A minibinder against a DUF302 domain-containing protein

The surface this binder covers on its target, a DUF302 domain-containing protein, is mostly helical, with a few loop residues and a mix of charged, polar and nonpolar side chains. Every structure and outcome described here comes from computation, and none from experiment.

The target sequence is: MQTKIIFFLYLFLTGELYAENIRTETPEYISYKVSDRSFEEVQLRISNELQVNAFNIVYEINIAKALEAVSKSLDKQPLLKNAISIGFCKPSVSYQLVAKSIDTLLYCPLKLVIFQPQDSSDITVSFLKTPRLSDQVDPKNVDEMIENIISSGLDQ

The starting binder has 91 residues: SKERFARLMGAETATPEEVAAKLERLRRRAEEQGLLSPDNINHRRLAIGLELALKKARRGKKLTLAAFEELYEYMRRAGFEEDAIERVARQ

Backbone model:
Amino acid sequence: MQTKIIFFLYLFLTGELYAENIRTETPEYISYKVSDRSFEEVQLRISNELQVNAFNIVYEINIAKALEAVSKSLDKQPLLKNAISIGFCKPSVSYQLVAKSIDTLLYCPLKLVIFQPQDSSDITVSFLKTPRLSDQVDPKNVDEMIENIISSGLDQ
Amino acid sequence: SKERFARLMGAETATPEEVAAKLERLRRRAEEQGLLSPDNINHRRLAIGLELALKKARRGKKLTLAAFEELYEYMRRAGFEEDAIERVARQ
Repeated sequence: MQTKIIFFLYLFLTGELYAENIRTETPEYISYKVSDRSFEEVQLRISNELQVNAFNIVYEINIAKALEAVSKSLDKQPLLKNAISIGFCKPSVSYQLVAKSIDTLLYCPLKLVIFQPQDSSDITVSFLKTPRLSDQVDPKNVDEMIENIISSGLDQ
Repeated sequence: SKERFARLMGAETATPEEVAAKLERLRRRAEEQGLLSPDNINHRRLAIGLELALKKARRGKKLTLAAFEELYEYMRRAGFEEDAIERVARQ
């Protein structure tokens, strides 16, 4: 009589355990909350995705530094540990939009913000939804383009 | 140059599988040379750039010319020698 040996196979996730990012959508904006990456890593991932997709980064503004100066002058706690605003454009996309409606110049540059509240380890990547300026252009296509950059950089 | 690197990587001619193999060799060479330290900002940019490029190639996506050119710039800023980059890309 042969005894069968039953092995319990434990699937261990060795190395890194990543929490899934939390997507929030309202009528006004889309945001991703990232719990298991540093601000620097999130910033580098988003900047890389913009660059490898041939977007020009037109500006980066350190919002946290600017607001920290205000908080010091008011003798108050800082609001943000980290925050940057990134303006970006891709000329080929801008041309296509403007060819359909000149008012879509108001979409340029596109913008997203990466921020970390002072007392949080969570990083948020967020952008305002694109308003409708013409019947000739579906603003959801612009929103999808921005969201694809974010989701690809965050492994979403 | 970034243009020669993109050509050697097969920007116009290689399959995504061939590109993934070359990217993995570049990642291994960068590791061997200590160019992926988490304490160095330029090394972190290279590591992330390689990770994201590898994921795209392994999913069967073709990398753009801009993607190869930016990856080259990340490697150079990390201290990866141009001759070494090109030797690996040629393989």

Each mutant carries swaps in the binder and is compared with the template, the best design so far. The starting design is the first template. It cannot be placed reliably on the target, so its contacts are unknown.

We begin with isoleucine 41 to lysine and alanine 67 to glutamate. The model predicts impaired binding. Helices 3 and 4 each gain a charge, but without a reliable pose we cannot say what those charges meet.

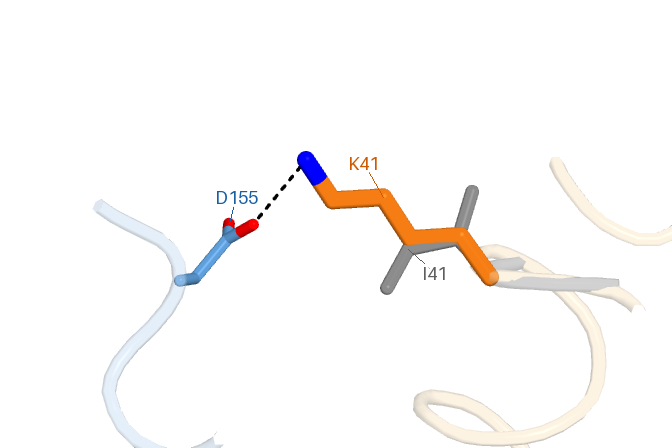
Isoleucine 41 to lysine near target Asp155, with the old side chain gray, the new one orange and target residues blue. Here and below, any dashes link polar atoms that lie close in one sampled model; the text counts only contacts that most of the models share.

Next comes threonine 64 to isoleucine, in a loop. This mutant is expected to bind less tightly than the template. Its placement is also uncertain, leaving the loss unexplained.

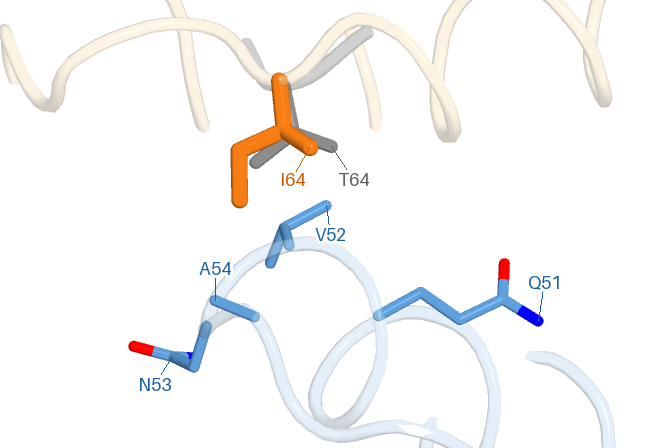
Threonine 64 to isoleucine, with target Gln51, Val52, Asn53 and Ala54.

Consider isoleucine 48 to lysine with lysine 56 to valine, both in helix 3. In the model, the pair appears to leave the binder worse at binding. A positive charge moves along the helix, with no dependable contacts to interpret.

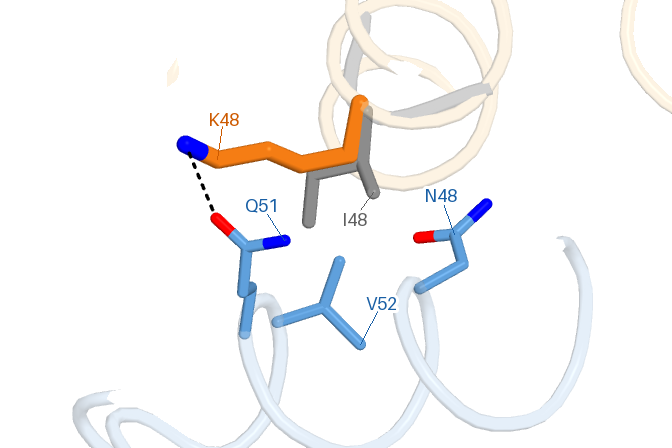
Isoleucine 48 to lysine, with target Asn48, Gln51 and Val52.

The same helix takes arginine 44 to lysine and leucine 52 to alanine. The computed result is weaker binding. Lost nonpolar bulk could matter, but the complex remains unresolved.

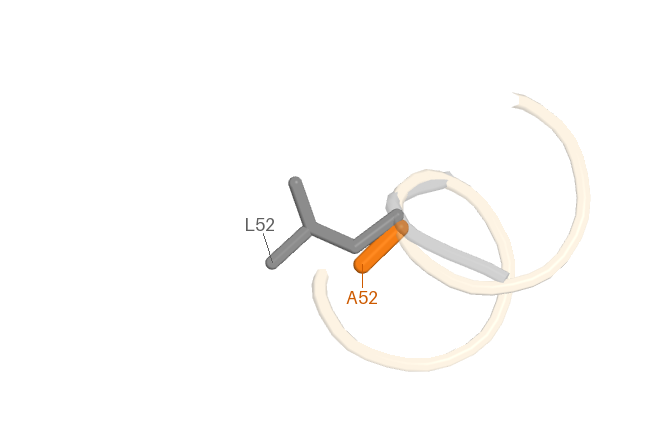
Leucine 52 to alanine, with no target residue near enough to draw.

Now combine isoleucine 48 to valine, leucine 52 to phenylalanine, lysine 55 to arginine and tyrosine 74 to arginine. Predicted binding is looser than the template's. No trustworthy pose emerges, and no single swap can be blamed.

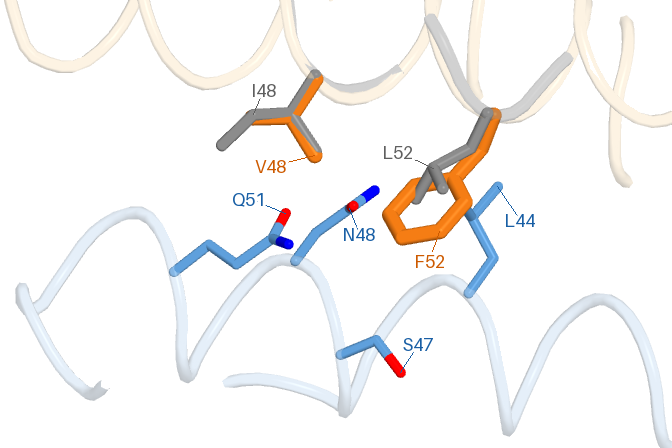
Leucine 52 to phenylalanine and isoleucine 48 to valine, with target Leu44, Ser47, Asn48 and Gln51.

Take isoleucine 48 to phenylalanine alone. The modelled binder comes out worse. An aromatic ring may fit less well than isoleucine, though the placement is too uncertain to tell. The starting design remains the template.

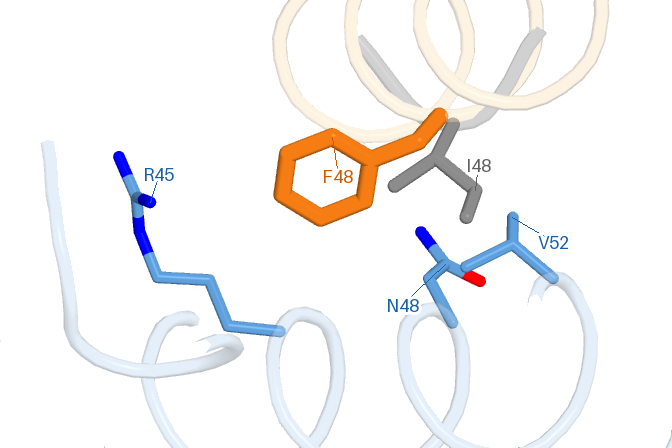
Isoleucine 48 to phenylalanine, with target Arg45, Asn48 and Val52.

The next mutant joins glutamate 70 to valine, in helix 4, with three loop swaps: alanine 11 to tyrosine, threonine 64 to isoleucine and phenylalanine 80 to methionine. The model predicts improved binding, and this becomes the template. A credible pose appears, with binder Val70 resting against target Gln51 and Val52, while the other new residues make no consistent contact. Valine plausibly suits that patch because burying a glutamate's charge is costly, but its effect is not isolated.

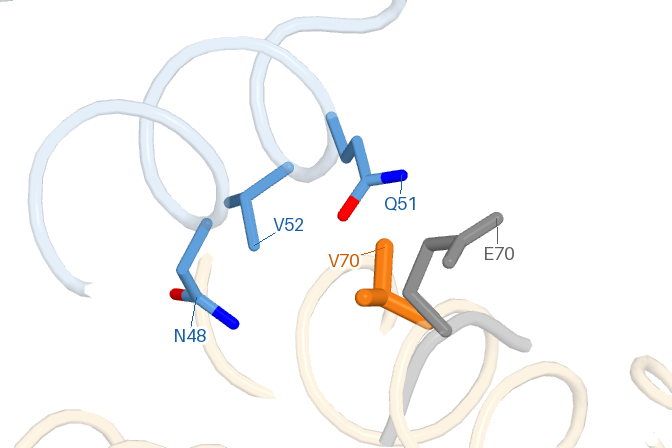
Glutamate 70 to valine, with target Asn48, Gln51 and Val52.

Try arginine 59 to alanine with leucine 63 to glutamate. The arginine has no lasting target partner, while the leucine, in a loop, lies against target Val52. This mutant is expected to bind far less tightly, and its pose becomes unreliable. A charge replacing the nonpolar cover on that valine is a likely cause.

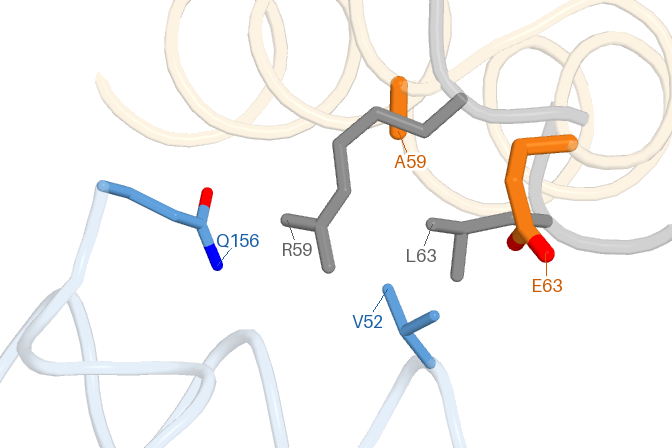
Leucine 63 to glutamate and arginine 59 to alanine, with target Val52 and Gln156.

Next are lysine 55 to histidine and valine 70 to leucine. The lysine touches target Gln156 and sits near the likewise positive target Arg45; the valine meets target Gln51 and Val52. In the model, the binder appears better, and both swaps carry forward. The pose shifts: binder Leu70 keeps the same partners, His55 grazes target Asp155, and binder Ala66 leaves target Val52. Relief of charge repulsion may explain the gain.

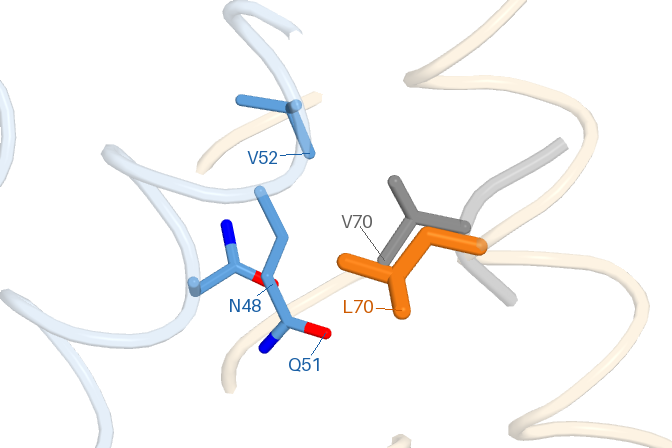
Valine 70 to leucine, with target Asn48, Gln51 and Val52.

Consider arginine 45 to lysine and alanine 67 to leucine. The binder's arginine only brushes target Leu44, and its alanine sits against target Val52. Computed binding is greatly impaired, with no dependable pose. Leucine's branched end may crowd the interface, or the arginine may matter more than its light contact suggests.

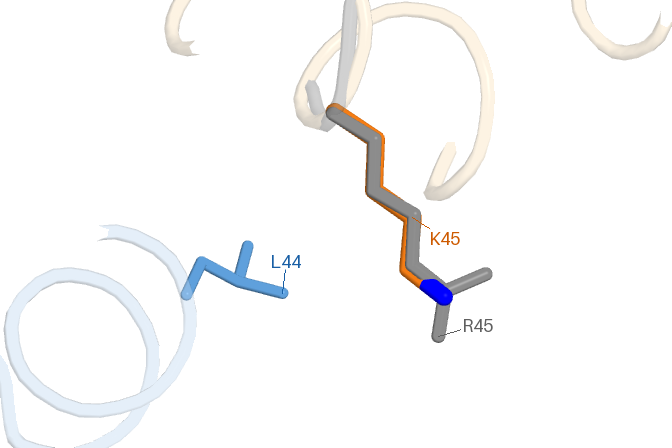
Binder arginine 45 to lysine, with target Leu44.

Take arginine 44 to aspartate with glutamate 51 to phenylalanine, both in helix 3. The old residues form salt bridges with target Glu40 and Arg45, respectively. This mutant is predicted to bind much less tightly and cannot be placed with confidence. The likely reason is that both charge pairs are removed, and aspartate could also repel target Glu40.

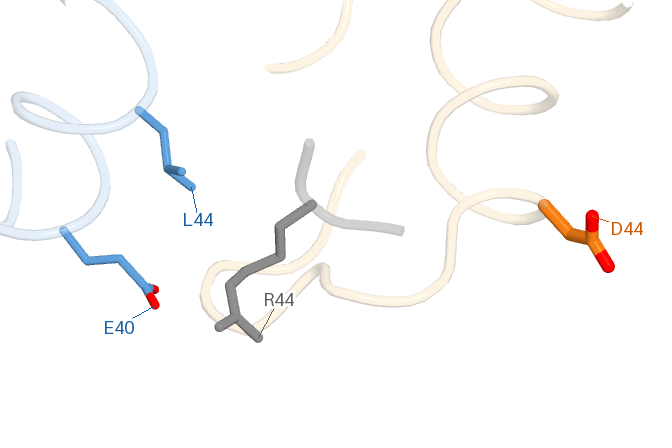
Arginine 44 to aspartate, with target Glu40 and Leu44.

Now pair proline 16 to asparagine, in helix 2, with alanine 67 to glutamate. Only the alanine has a regular partner, target Val52. The modelled binder appears no better or worse, and the template stays. In a shifted pose, binder Glu67 reaches target Leu44, binder Leu52 loses target Asn48, and the new asparagine remains unengaged. Position 67 can apparently accept glutamate if the binder moves.

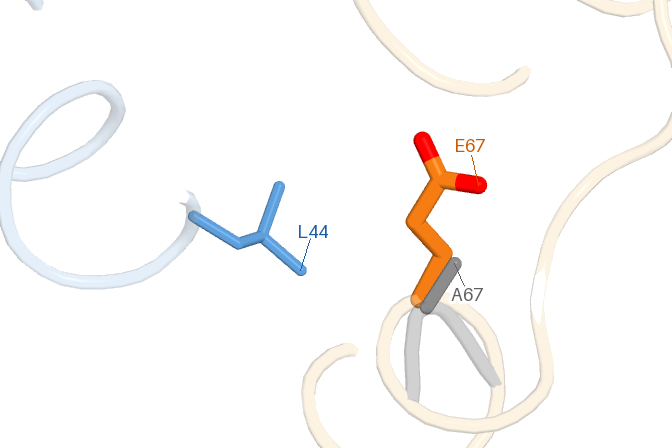
Alanine 67 to glutamate, with target Leu44.

Try arginine 45 to tyrosine with tyrosine 74 to asparagine. The arginine grazes target Leu44, and the old tyrosine, in helix 4, lightly touches target Asn48 and Gln51. The model predicts severely impaired binding and gives no reliable pose. Such faint contacts do not explain so large a loss.

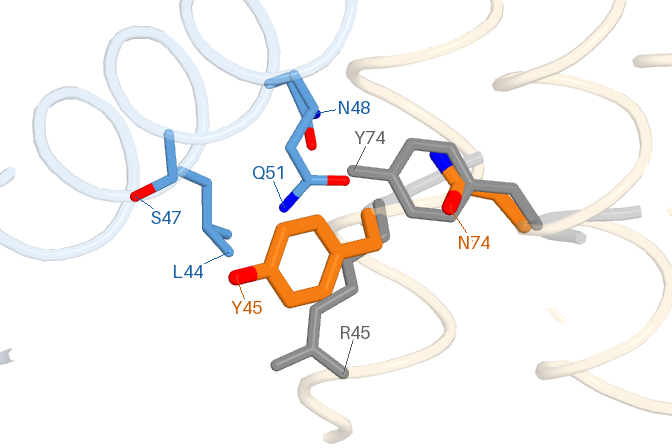
Arginine 45 to tyrosine and tyrosine 74 to asparagine, with target Leu44, Ser47, Asn48 and Gln51.

Consider isoleucine 64 to lysine with leucine 70 to valine. The isoleucine skims target Val52 and Asn53, while the leucine rests on target Gln51 and Val52. This mutant is expected to bind more tightly and becomes the template. Binder Lys64 hydrogen bonds to target Asn53, despite the nearby positive charge of target Lys90, and binder Val70 keeps leucine's partners. Binder Ile48 gains target Glu41, and binder Ala66 regains target Val52. The hydrogen bond and closer seating may both contribute.

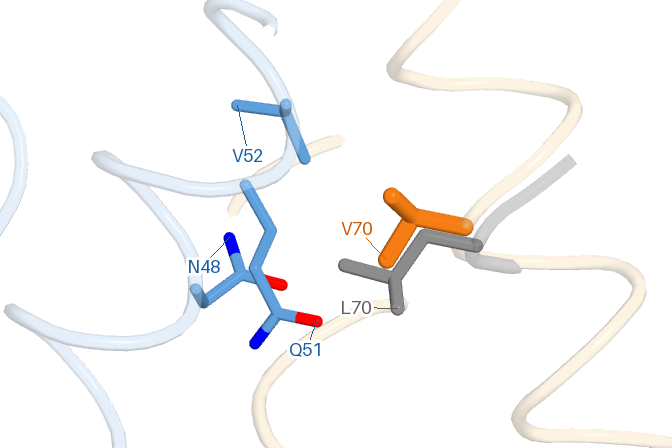
Leucine 70 to valine, with target Asn48, Gln51 and Val52.

Next are isoleucine 41 to methionine and glycine 49 to leucine, in helix 3. The isoleucine lies against target Leu44, and the glycine just reaches target Asn48. In the model, the binder appears much worse. Its Leu49 presses on target Leu44 and Asn48, but its Met41 only brushes target Glu40. Although other contacts form, binder Ile48 loses target Arg45 and binder Ala66 loses target Ala54. The added bulk may wedge the surfaces out of their earlier fit.

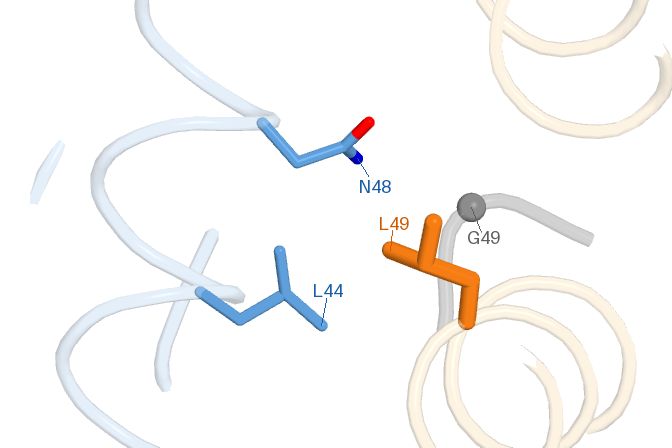
Glycine 49 to leucine, with target Leu44 and Asn48.

Take tyrosine 74 to glutamine alone. In this template, the tyrosine hydrogen bonds to target Asn48. The computed result is improved binding, and the swap carries forward. Glutamine keeps that bond, and binder Leu52 gains contact with target Glu49. Glutamine may offer enough reach without the ring's bulk, whereas the asparagine tried earlier may be too short.

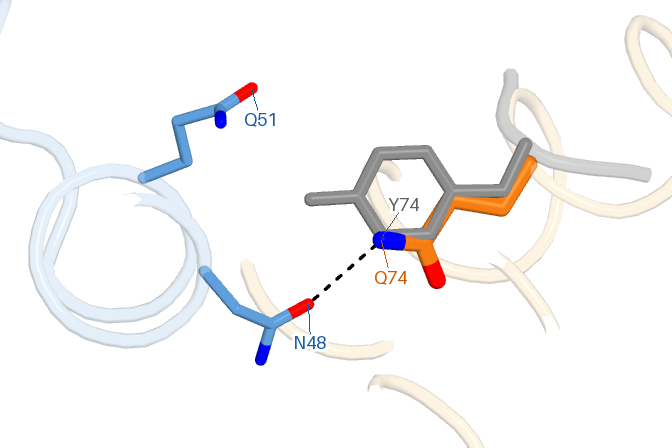
Tyrosine 74 to glutamine, with target Asn48 and Gln51.

Now combine arginine 44 to tyrosine, isoleucine 48 to methionine, glutamate 51 to threonine and lysine 64 to glutamine. The arginine and glutamate pair with target Glu40 and Arg45, the isoleucine nestles among target Glu41, Leu44 and Arg45, and the lysine bonds to target Asn53. Predicted binding is far looser, with no credible pose. Losing both salt bridges is again a plausible cause, though the swaps cannot be separated.

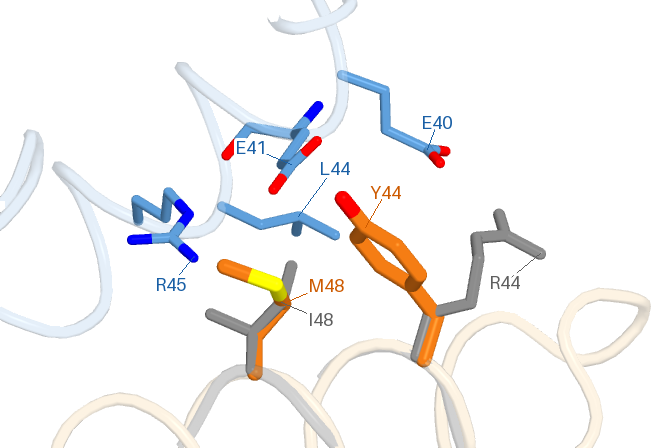
Isoleucine 48 to methionine and arginine 44 to tyrosine, with target Glu40, Glu41, Leu44 and Arg45.

The best design overall is the template carrying Gln74, predicted to bind far better than the start. It also differs from the start by Tyr11, His55, Lys64, Val70 and Met80.

Its sequence is: SKERFARLMGYETATPEEVAAKLERLRRRAEEQGLLSPDNINHRRLAIGLELALHKARRGKKLKLAAFEVLYEQMRRAGMEEDAIERVARQ

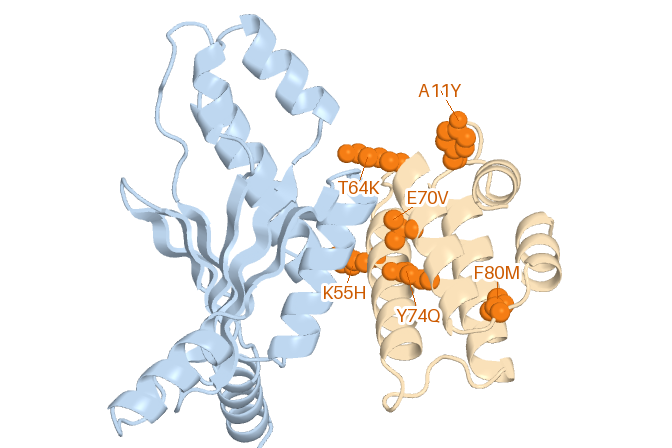
The whole final complex, with the target pale blue, the binder pale orange and side chains that differ from the start as orange spheres.

The predictions favor a binder that meets this target with helices 3 and 4. In helix 3, nonpolar Ile41, Ile48 and Leu52 cover the surface around target Leu44 and Arg45. Binder Arg44, Glu51 and Lys56 supply opposite charges for target Glu40, Arg45 and Glu49. In helix 4, compact Ala66, Ala67 and Val70 surround target Val52, while the binder's long polar Lys64 and Gln74 hydrogen bond to target Asn53 and Asn48.

The predictions argue against removing the charges at binder positions 44 and 51, putting glutamate at 63, adding bulk at 49 or placing a ring at 48. Most of these cautions come from combined swaps, so they apply less surely to any one position.